# Interface mutations in a minibinder against a Lacal_2735 family protein

The target was a Lacal_2735 family protein from Flavobacteriaceae.

Target sequence: MNRIELIQLQLKKLSRRHKQLLERAYNYKQTDSALSDFFEFRAIKLLNKMNRLKYLSRDLHQEQPMA

Starting binder sequence: MSEREKERRKREIRRELVVFREEVKEILRRYGGDPEVRRKGEDLLSLIIKELANPDLDLEELEEGAEFVPLNIAKIRRRIAQL

Predicted structure:
Amino acid sequence: MNRIELIQLQLKKLSRRHKQLLERAYNYKQTDSALSDFFEFRAIKLLNKMNRLKYLSRDLHQEQPMA
Amino acid sequence: MSEREKERRKREIRRELVVFREEVKEILRRYGGDPEVRRKGEDLLSLIIKELANPDLDLEELEEGAEFVPLNIAKIRRRIAQL
């Protein structure tokens, strides 16, 4: 598996985790606001990681086009 | 990082969280007469206790908690400074 394919697999895994974190934040919003805020904090950290990987993948396509 | 190194780091973070737990308890003891400090402190204390009680957290989840907690202690201390 090449580097671009590995990054895309990682992005899919992170996207599922991000959805899970947002769902947890929503589920606790009315009953435990501190825990809801914590899940939002974690979701933001994960989104930033995903954005960095998206930019890396885009740069690799520009430097090593697929033919 | 090896699984052994991850487990060592997780134990270190849990010890940090225990220290934070005791700091929040002391804040509540000294300043919990203020309703905002009490509410924020009790919520944060509950979060720390839940984090410590969950054996299934991975290293990243523990690190995120150890980052989040002191930021929120700082928010409470800023409220205290206004009293």

All structures and effects on binding were computed rather than measured.

## 1. Glu64Asp

The binder mutation Glu64Asp increased predicted affinity. On the binder's third helix, Glu64 had packed against target Arg42 and formed a salt bridge with it. Aspartate kept both interactions, and added packing against target Phe38 and a salt bridge to target Lys45. The shorter side chain probably placed its charge better between the two basic residues. This candidate became the best design so far.

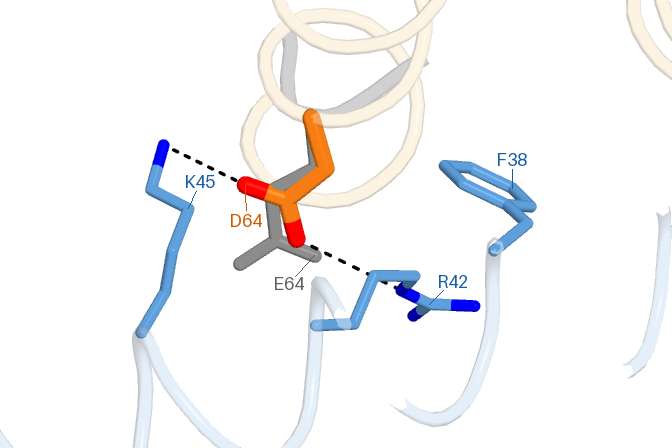
Glu64Asp, with the old side chain in gray, the new one in orange, and target Phe38, Arg42 and Lys45 in blue. These views use one predicted model apiece and draw its polar contacts as dashes; the description keeps to bonds found in a majority of the models.

## 2. Asp64Trp

Asp64Trp sharply decreased predicted affinity, and no reliable complex could be modelled. Tryptophan cannot replace the aspartate's salt bridges to target Arg42 and Lys45, and its bulk may also have been hard to accommodate. Asp64 was retained.

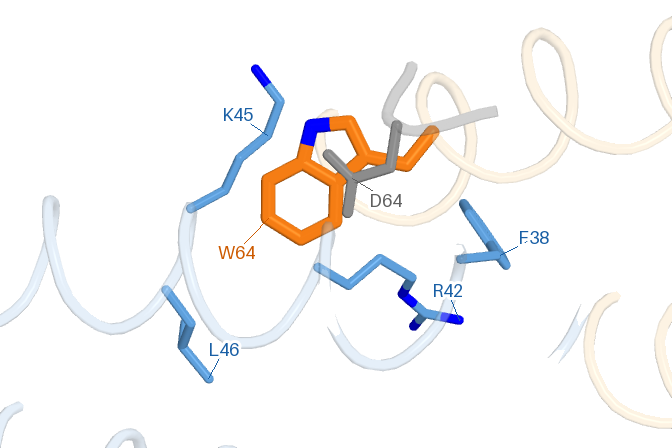
Asp64Trp beside target Phe38, Arg42, Lys45 and Leu46.

## 3. Glu51Tyr + Arg77Tyr

With Glu51Tyr + Arg77Tyr, predicted affinity fell steeply and the binder's placement became uncertain. Glu51, on its second helix, had only grazed target Phe38, while Arg77, on its third, had no consistent target contact. These sparse contacts did not explain the loss, and the candidate could not separate the two mutations. Neither was kept.

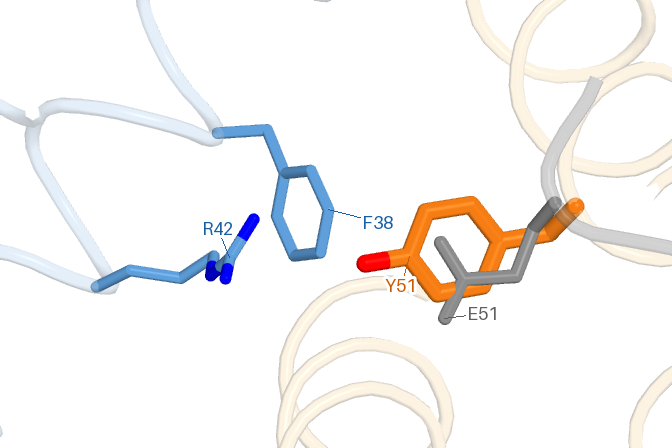
Glu51Tyr with target Phe38 and Arg42.

## 4. Phe68Val

Phe68Val caused a large decrease in predicted affinity. From the binder's third helix, Phe68 had rested against Asp37, Phe38 and Phe41 on a target helix, whereas the valine candidate had no dependable binding mode. Valine is hydrophobic but short and branched, and probably could not cover this aromatic surface.

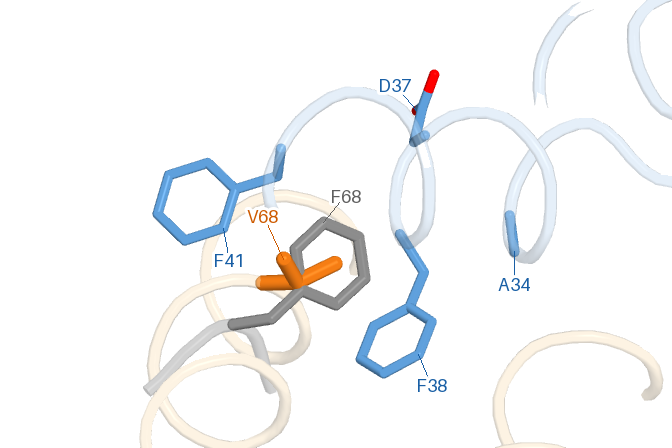
Phe68Val facing target Ala34, Asp37, Phe38 and Phe41.

## 5. Phe68Lys

Predicted affinity also dropped greatly with Phe68Lys, which yielded no credible complex. Lysine could in principle pair with target Asp37, but a flexible, charged side chain was presumably a poor substitute for a ring lying against target Phe38 and Phe41.

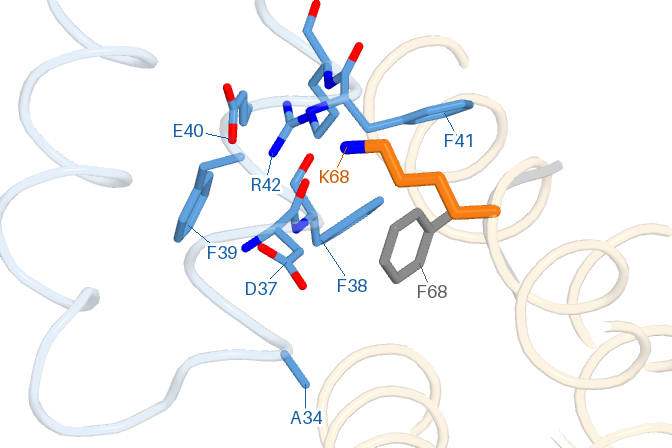
Phe68Lys laid onto the earlier design's pose, near target Asp37, Phe38, Glu40 and Phe41.

## 6. Arg39Pro

Arg39Pro decreased predicted affinity and was not kept. Binder Arg39 had brushed target Ser33, and proline made no lasting contact. Since so little contact was lost, a likelier cause was disturbance of the binder's second helix, as proline lacks the backbone hydrogen bond donor that helices use.

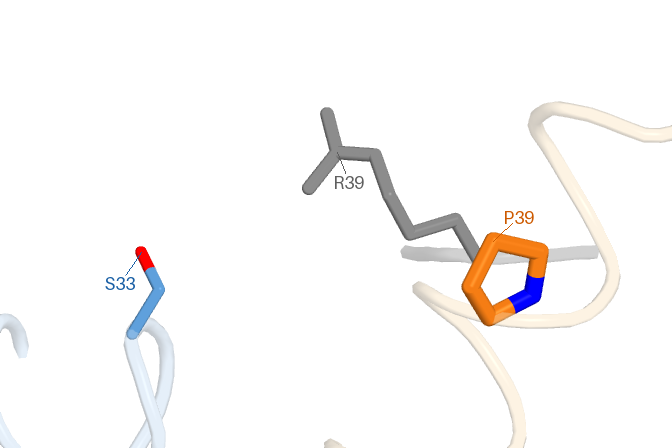
Arg39Pro next to target Ser33.

## 7. Phe68Leu

A large decrease in predicted affinity followed Phe68Leu, and the bound arrangement was uncertain. Leucine suits helices and is hydrophobic, but in this background it apparently could not replace the broad contact of phenylalanine with target Asp37, Phe38 and Phe41.

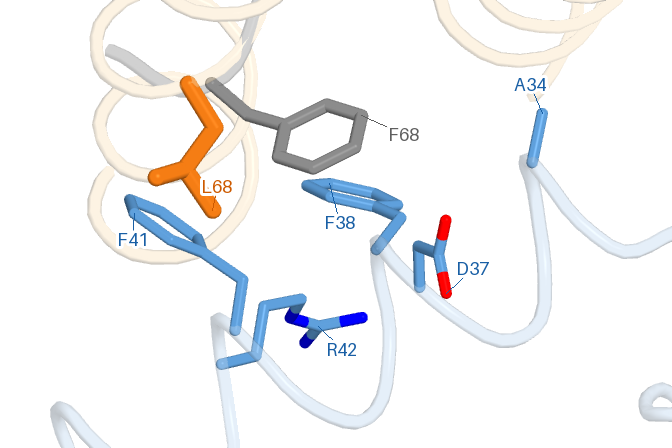
Phe68Leu laid onto the earlier design's pose, with target Asp37, Phe38 and Phe41.

## 8. Phe68Ala

Phe68Ala strongly decreased predicted affinity, again without a trustworthy model of the complex. Reducing the side chain to a methyl group removed the ring that had met target Phe38 and Phe41. Alanine adds neither bulk nor charge, so lost packing was the simplest explanation. Phe68 stayed in the binder.

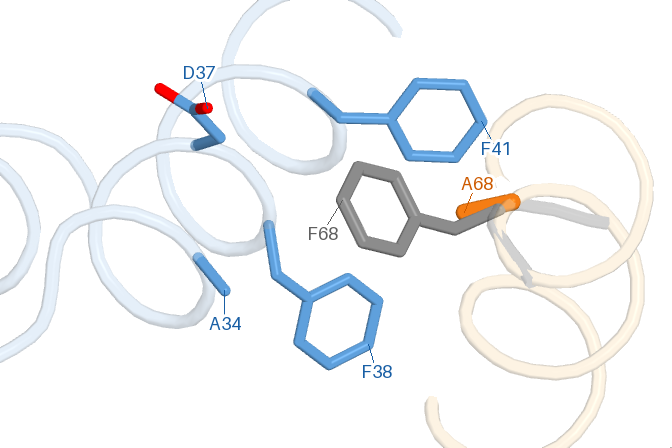
Phe68Ala opposite target Ala34, Asp37, Phe38 and Phe41.

## 9. Glu51Tyr

On its own, Glu51Tyr lowered predicted affinity sharply and left no reliable pose. It was therefore sufficient for a loss like that of candidate 3, although the effect of Arg77Tyr remained unknown. The glutamate's faint contact with target Phe38 offered no clear explanation. The best design so far still carried only Glu64Asp.

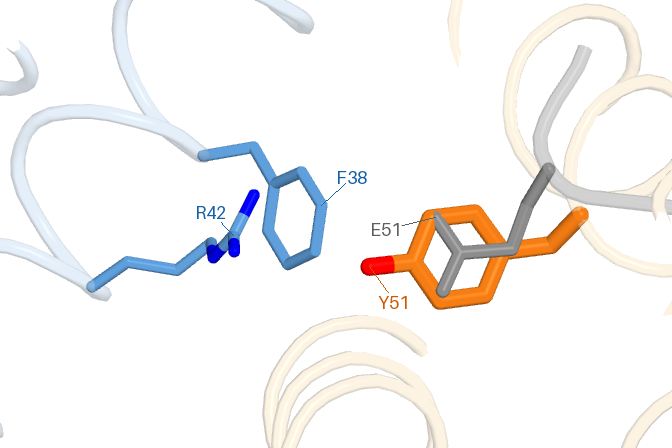
Glu51Tyr alongside target Phe38 and Arg42.

## 10. Asp43Gly

Asp43Gly produced a large increase in predicted affinity. In the best design so far, Asp43 on the second helix had lightly touched target Ser33 and Ala34, and glycine kept only a slight contact with the alanine. Elsewhere, binder Glu51 now packed against target Phe38, while binder Leu47 lost its packing with target Leu35.

Removing the side chain may have let the helix settle more favorably, or relieved repulsion from target Asp32 and Asp37. Gly43 was carried forward with Asp64.

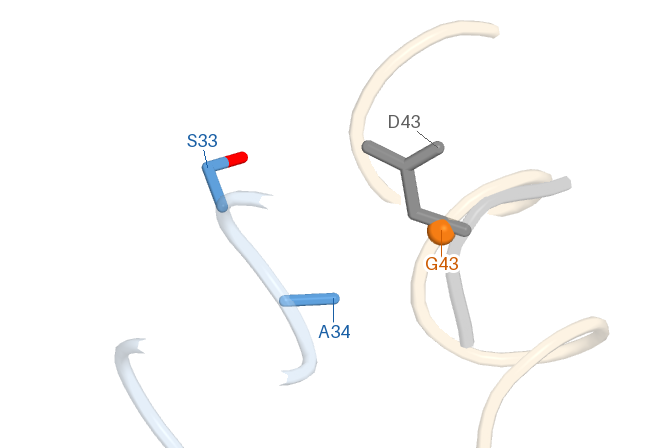
Asp43Gly with target Ser33 and Ala34.

## 11. Glu61Gln + Phe68Lys

Predicted affinity decreased steeply with Glu61Gln + Phe68Lys, and no convincing complex emerged. Glu61, on the binder's third helix, had packed against target Arg42 and formed a salt bridge that neutral glutamine cannot make. Phe68Lys had already been very damaging alone and might account for the result, so the cost of Glu61Gln could not be judged.

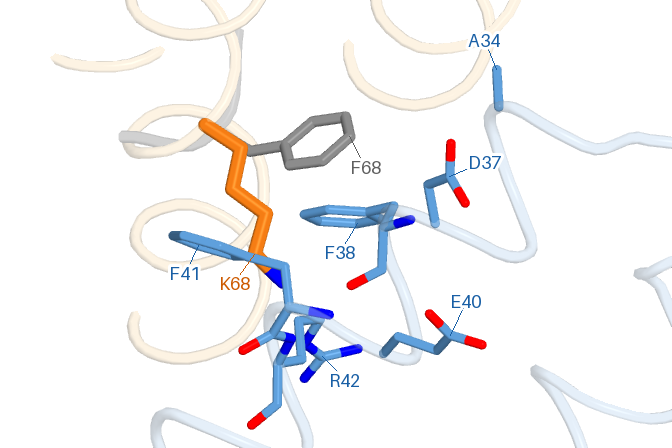
Phe68Lys laid onto the earlier design's pose, beside target Asp37, Phe38, Phe41 and Arg42.

## 12. Glu51Tyr with Gly43 present

In the Gly43 background, Glu51Tyr decreased predicted affinity, though less severely than before. Tyrosine packed against target Phe38 as glutamate had, but binder Glu61 lost its packing against target Arg42. The larger side chain thus gained no new partner and may have unsettled the neighboring interface. It was not kept.

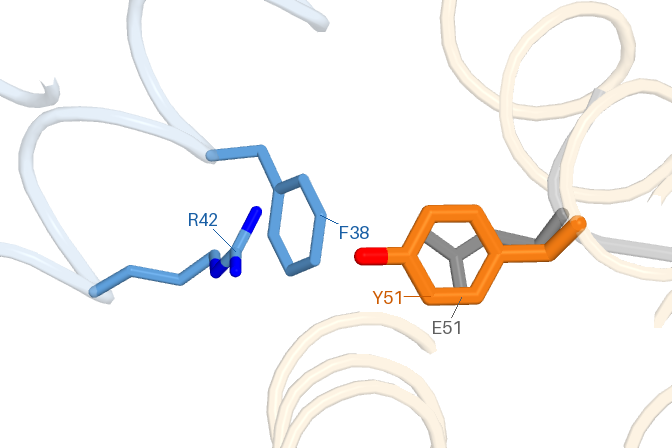
Glu51Tyr near target Phe38 and Arg42.

## 13. Asp64Glu + Phe68Ile

Asp64Glu + Phe68Ile greatly decreased predicted affinity, leaving the binding mode unresolved. The first mutation restored the glutamate that had earlier lacked a salt bridge to target Lys45. The second replaced the ring facing target Phe38 and Phe41 with a branched aliphatic group. Both plausibly contributed, in unknown proportions.

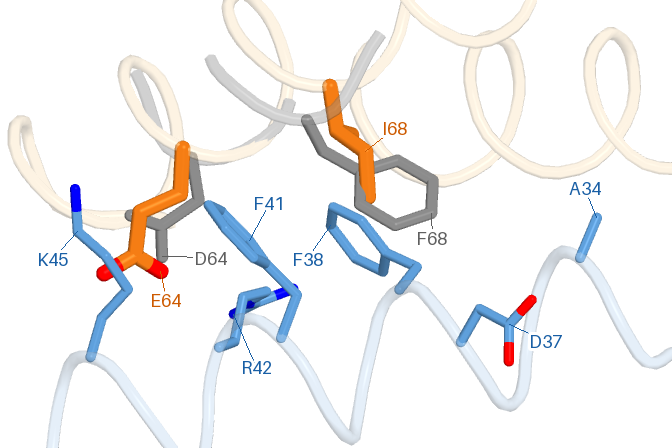
Asp64Glu + Phe68Ile with target Asp37, Phe38, Phe41, Arg42 and Lys45.

## 14. Glu51Phe + Pro70Ala

Predicted affinity increased with Glu51Phe + Pro70Ala. Binder Phe51 took over the glutamate's packing against target Phe38, and binder Leu47 shifted from that residue to target Leu35. Neither proline nor alanine at binder position 70 made steady contact with the target.

A ring without tyrosine's hydroxyl may have suited this hydrophobic patch, and removing proline may have steadied the third helix, but neither mutation was tested alone. Both entered the best design so far.

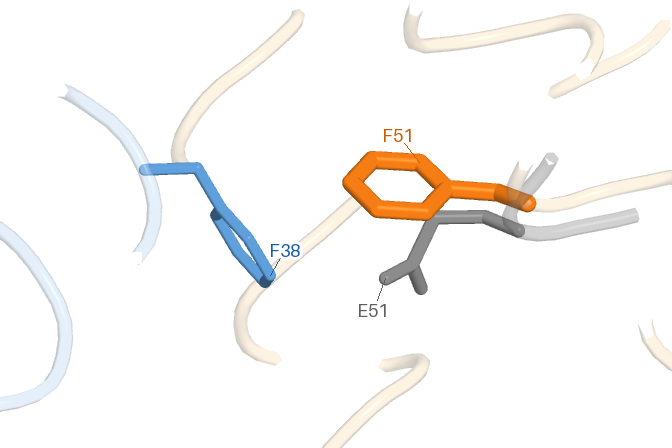
Glu51Phe beside target Phe38.

## 15. Phe68Leu with Gly43, Phe51 and Ala70 present

Phe68Leu again decreased predicted affinity, by less than in candidate 7. Leucine reached target Phe38 and Phe41 but lost the packing with target Asp37. Binder Asp64 also exchanged its packing against target Phe38 for target Phe41 and Lys45. The altered interface seemed better able to tolerate leucine, but phenylalanine was still preferred and was retained.

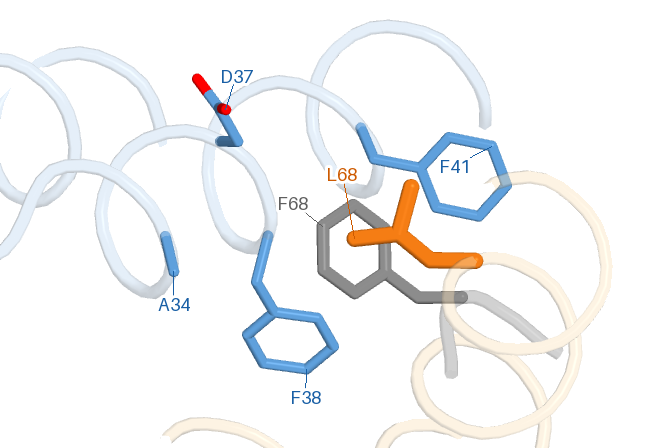
Phe68Leu facing target Ala34, Asp37, Phe38 and Phe41.

## 16. Leu44Phe + Lys50Ile

Leu44Phe + Lys50Ile, both on the binder's second helix, lowered predicted affinity. Phe44 packed against target Ala34, which leucine had only skimmed. Ile50, however, replaced a salt bridge to Asp32, in a target loop, with a marginal contact. The lost charge pair may have outweighed the added packing, although the mutations were not separated. Neither was carried forward.

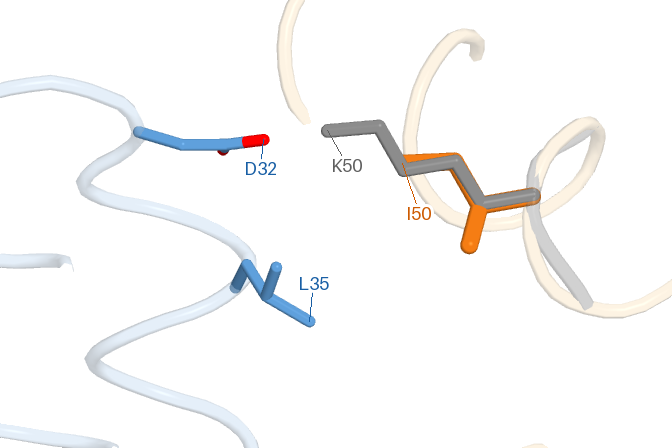
Lys50Ile with target Asp32 and Leu35.

## 17. Gly43Phe

Gly43Phe led to a decrease in predicted affinity, even though phenylalanine packed against target Ala34 where glycine had hardly touched it. Since glycine had also outperformed aspartate, leaving room at this position probably mattered more than adding contact.

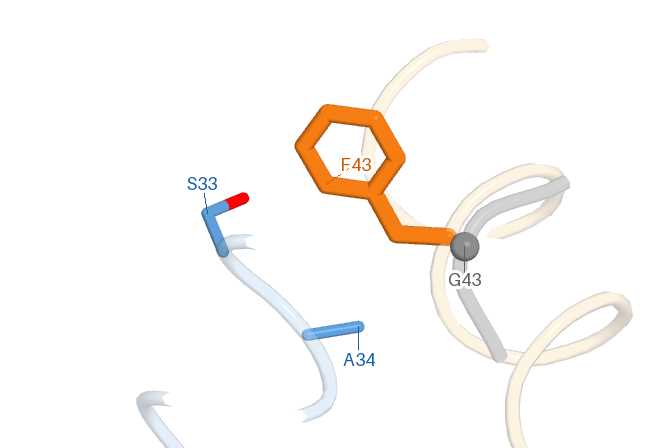
Gly43Phe next to target Ser33 and Ala34.

## The final design and the target's preferences

The best design overall was candidate 14, which differed from the start by Asp43Gly + Glu51Phe + Glu64Asp + Pro70Ala. Its predicted affinity was far higher than that of the starting binder, and its interface was modelled with confidence.

Final binder sequence: MSEREKERRKREIRRELVVFREEVKEILRRYGGDPEVRRKGEGLLSLIIKFLANPDLDLEELEDGAEFVALNIAKIRRRIAQL

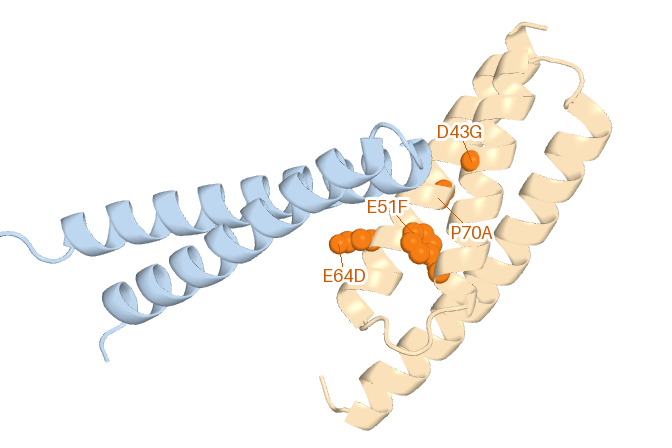
The final complex, with the target in pale blue, the binder in pale orange, and the side chains that differ from the start as orange spheres.

The predictions favored hydrophobic cover for the target's helical face. Binder Phe68 lay against target Asp37, Phe38 and Phe41, and every candidate that replaced it lost predicted affinity. Around it, binder Phe51 met target Phe38, binder Leu71 and Glu67 met target Phe41, and binder Leu47 covered target Ala34 and Leu35.

Complementary charges bordered this patch. The binder's acidic Glu61, Asp64 and Glu67 formed salt bridges with the target's Arg42 and Lys45 pair, with the shorter aspartate preferred at position 64, while binder Lys50 paired with target Asp32. Opposite target Ala34, glycine was the best residue tried at binder position 43.

The predictions argued against a binder with aliphatic or charged side chains at position 68, tryptophan at 64, tyrosine at 51, aspartate or phenylalanine at 43, or proline at 39. More tentatively, they also argued against giving up the positive charge at binder position 50.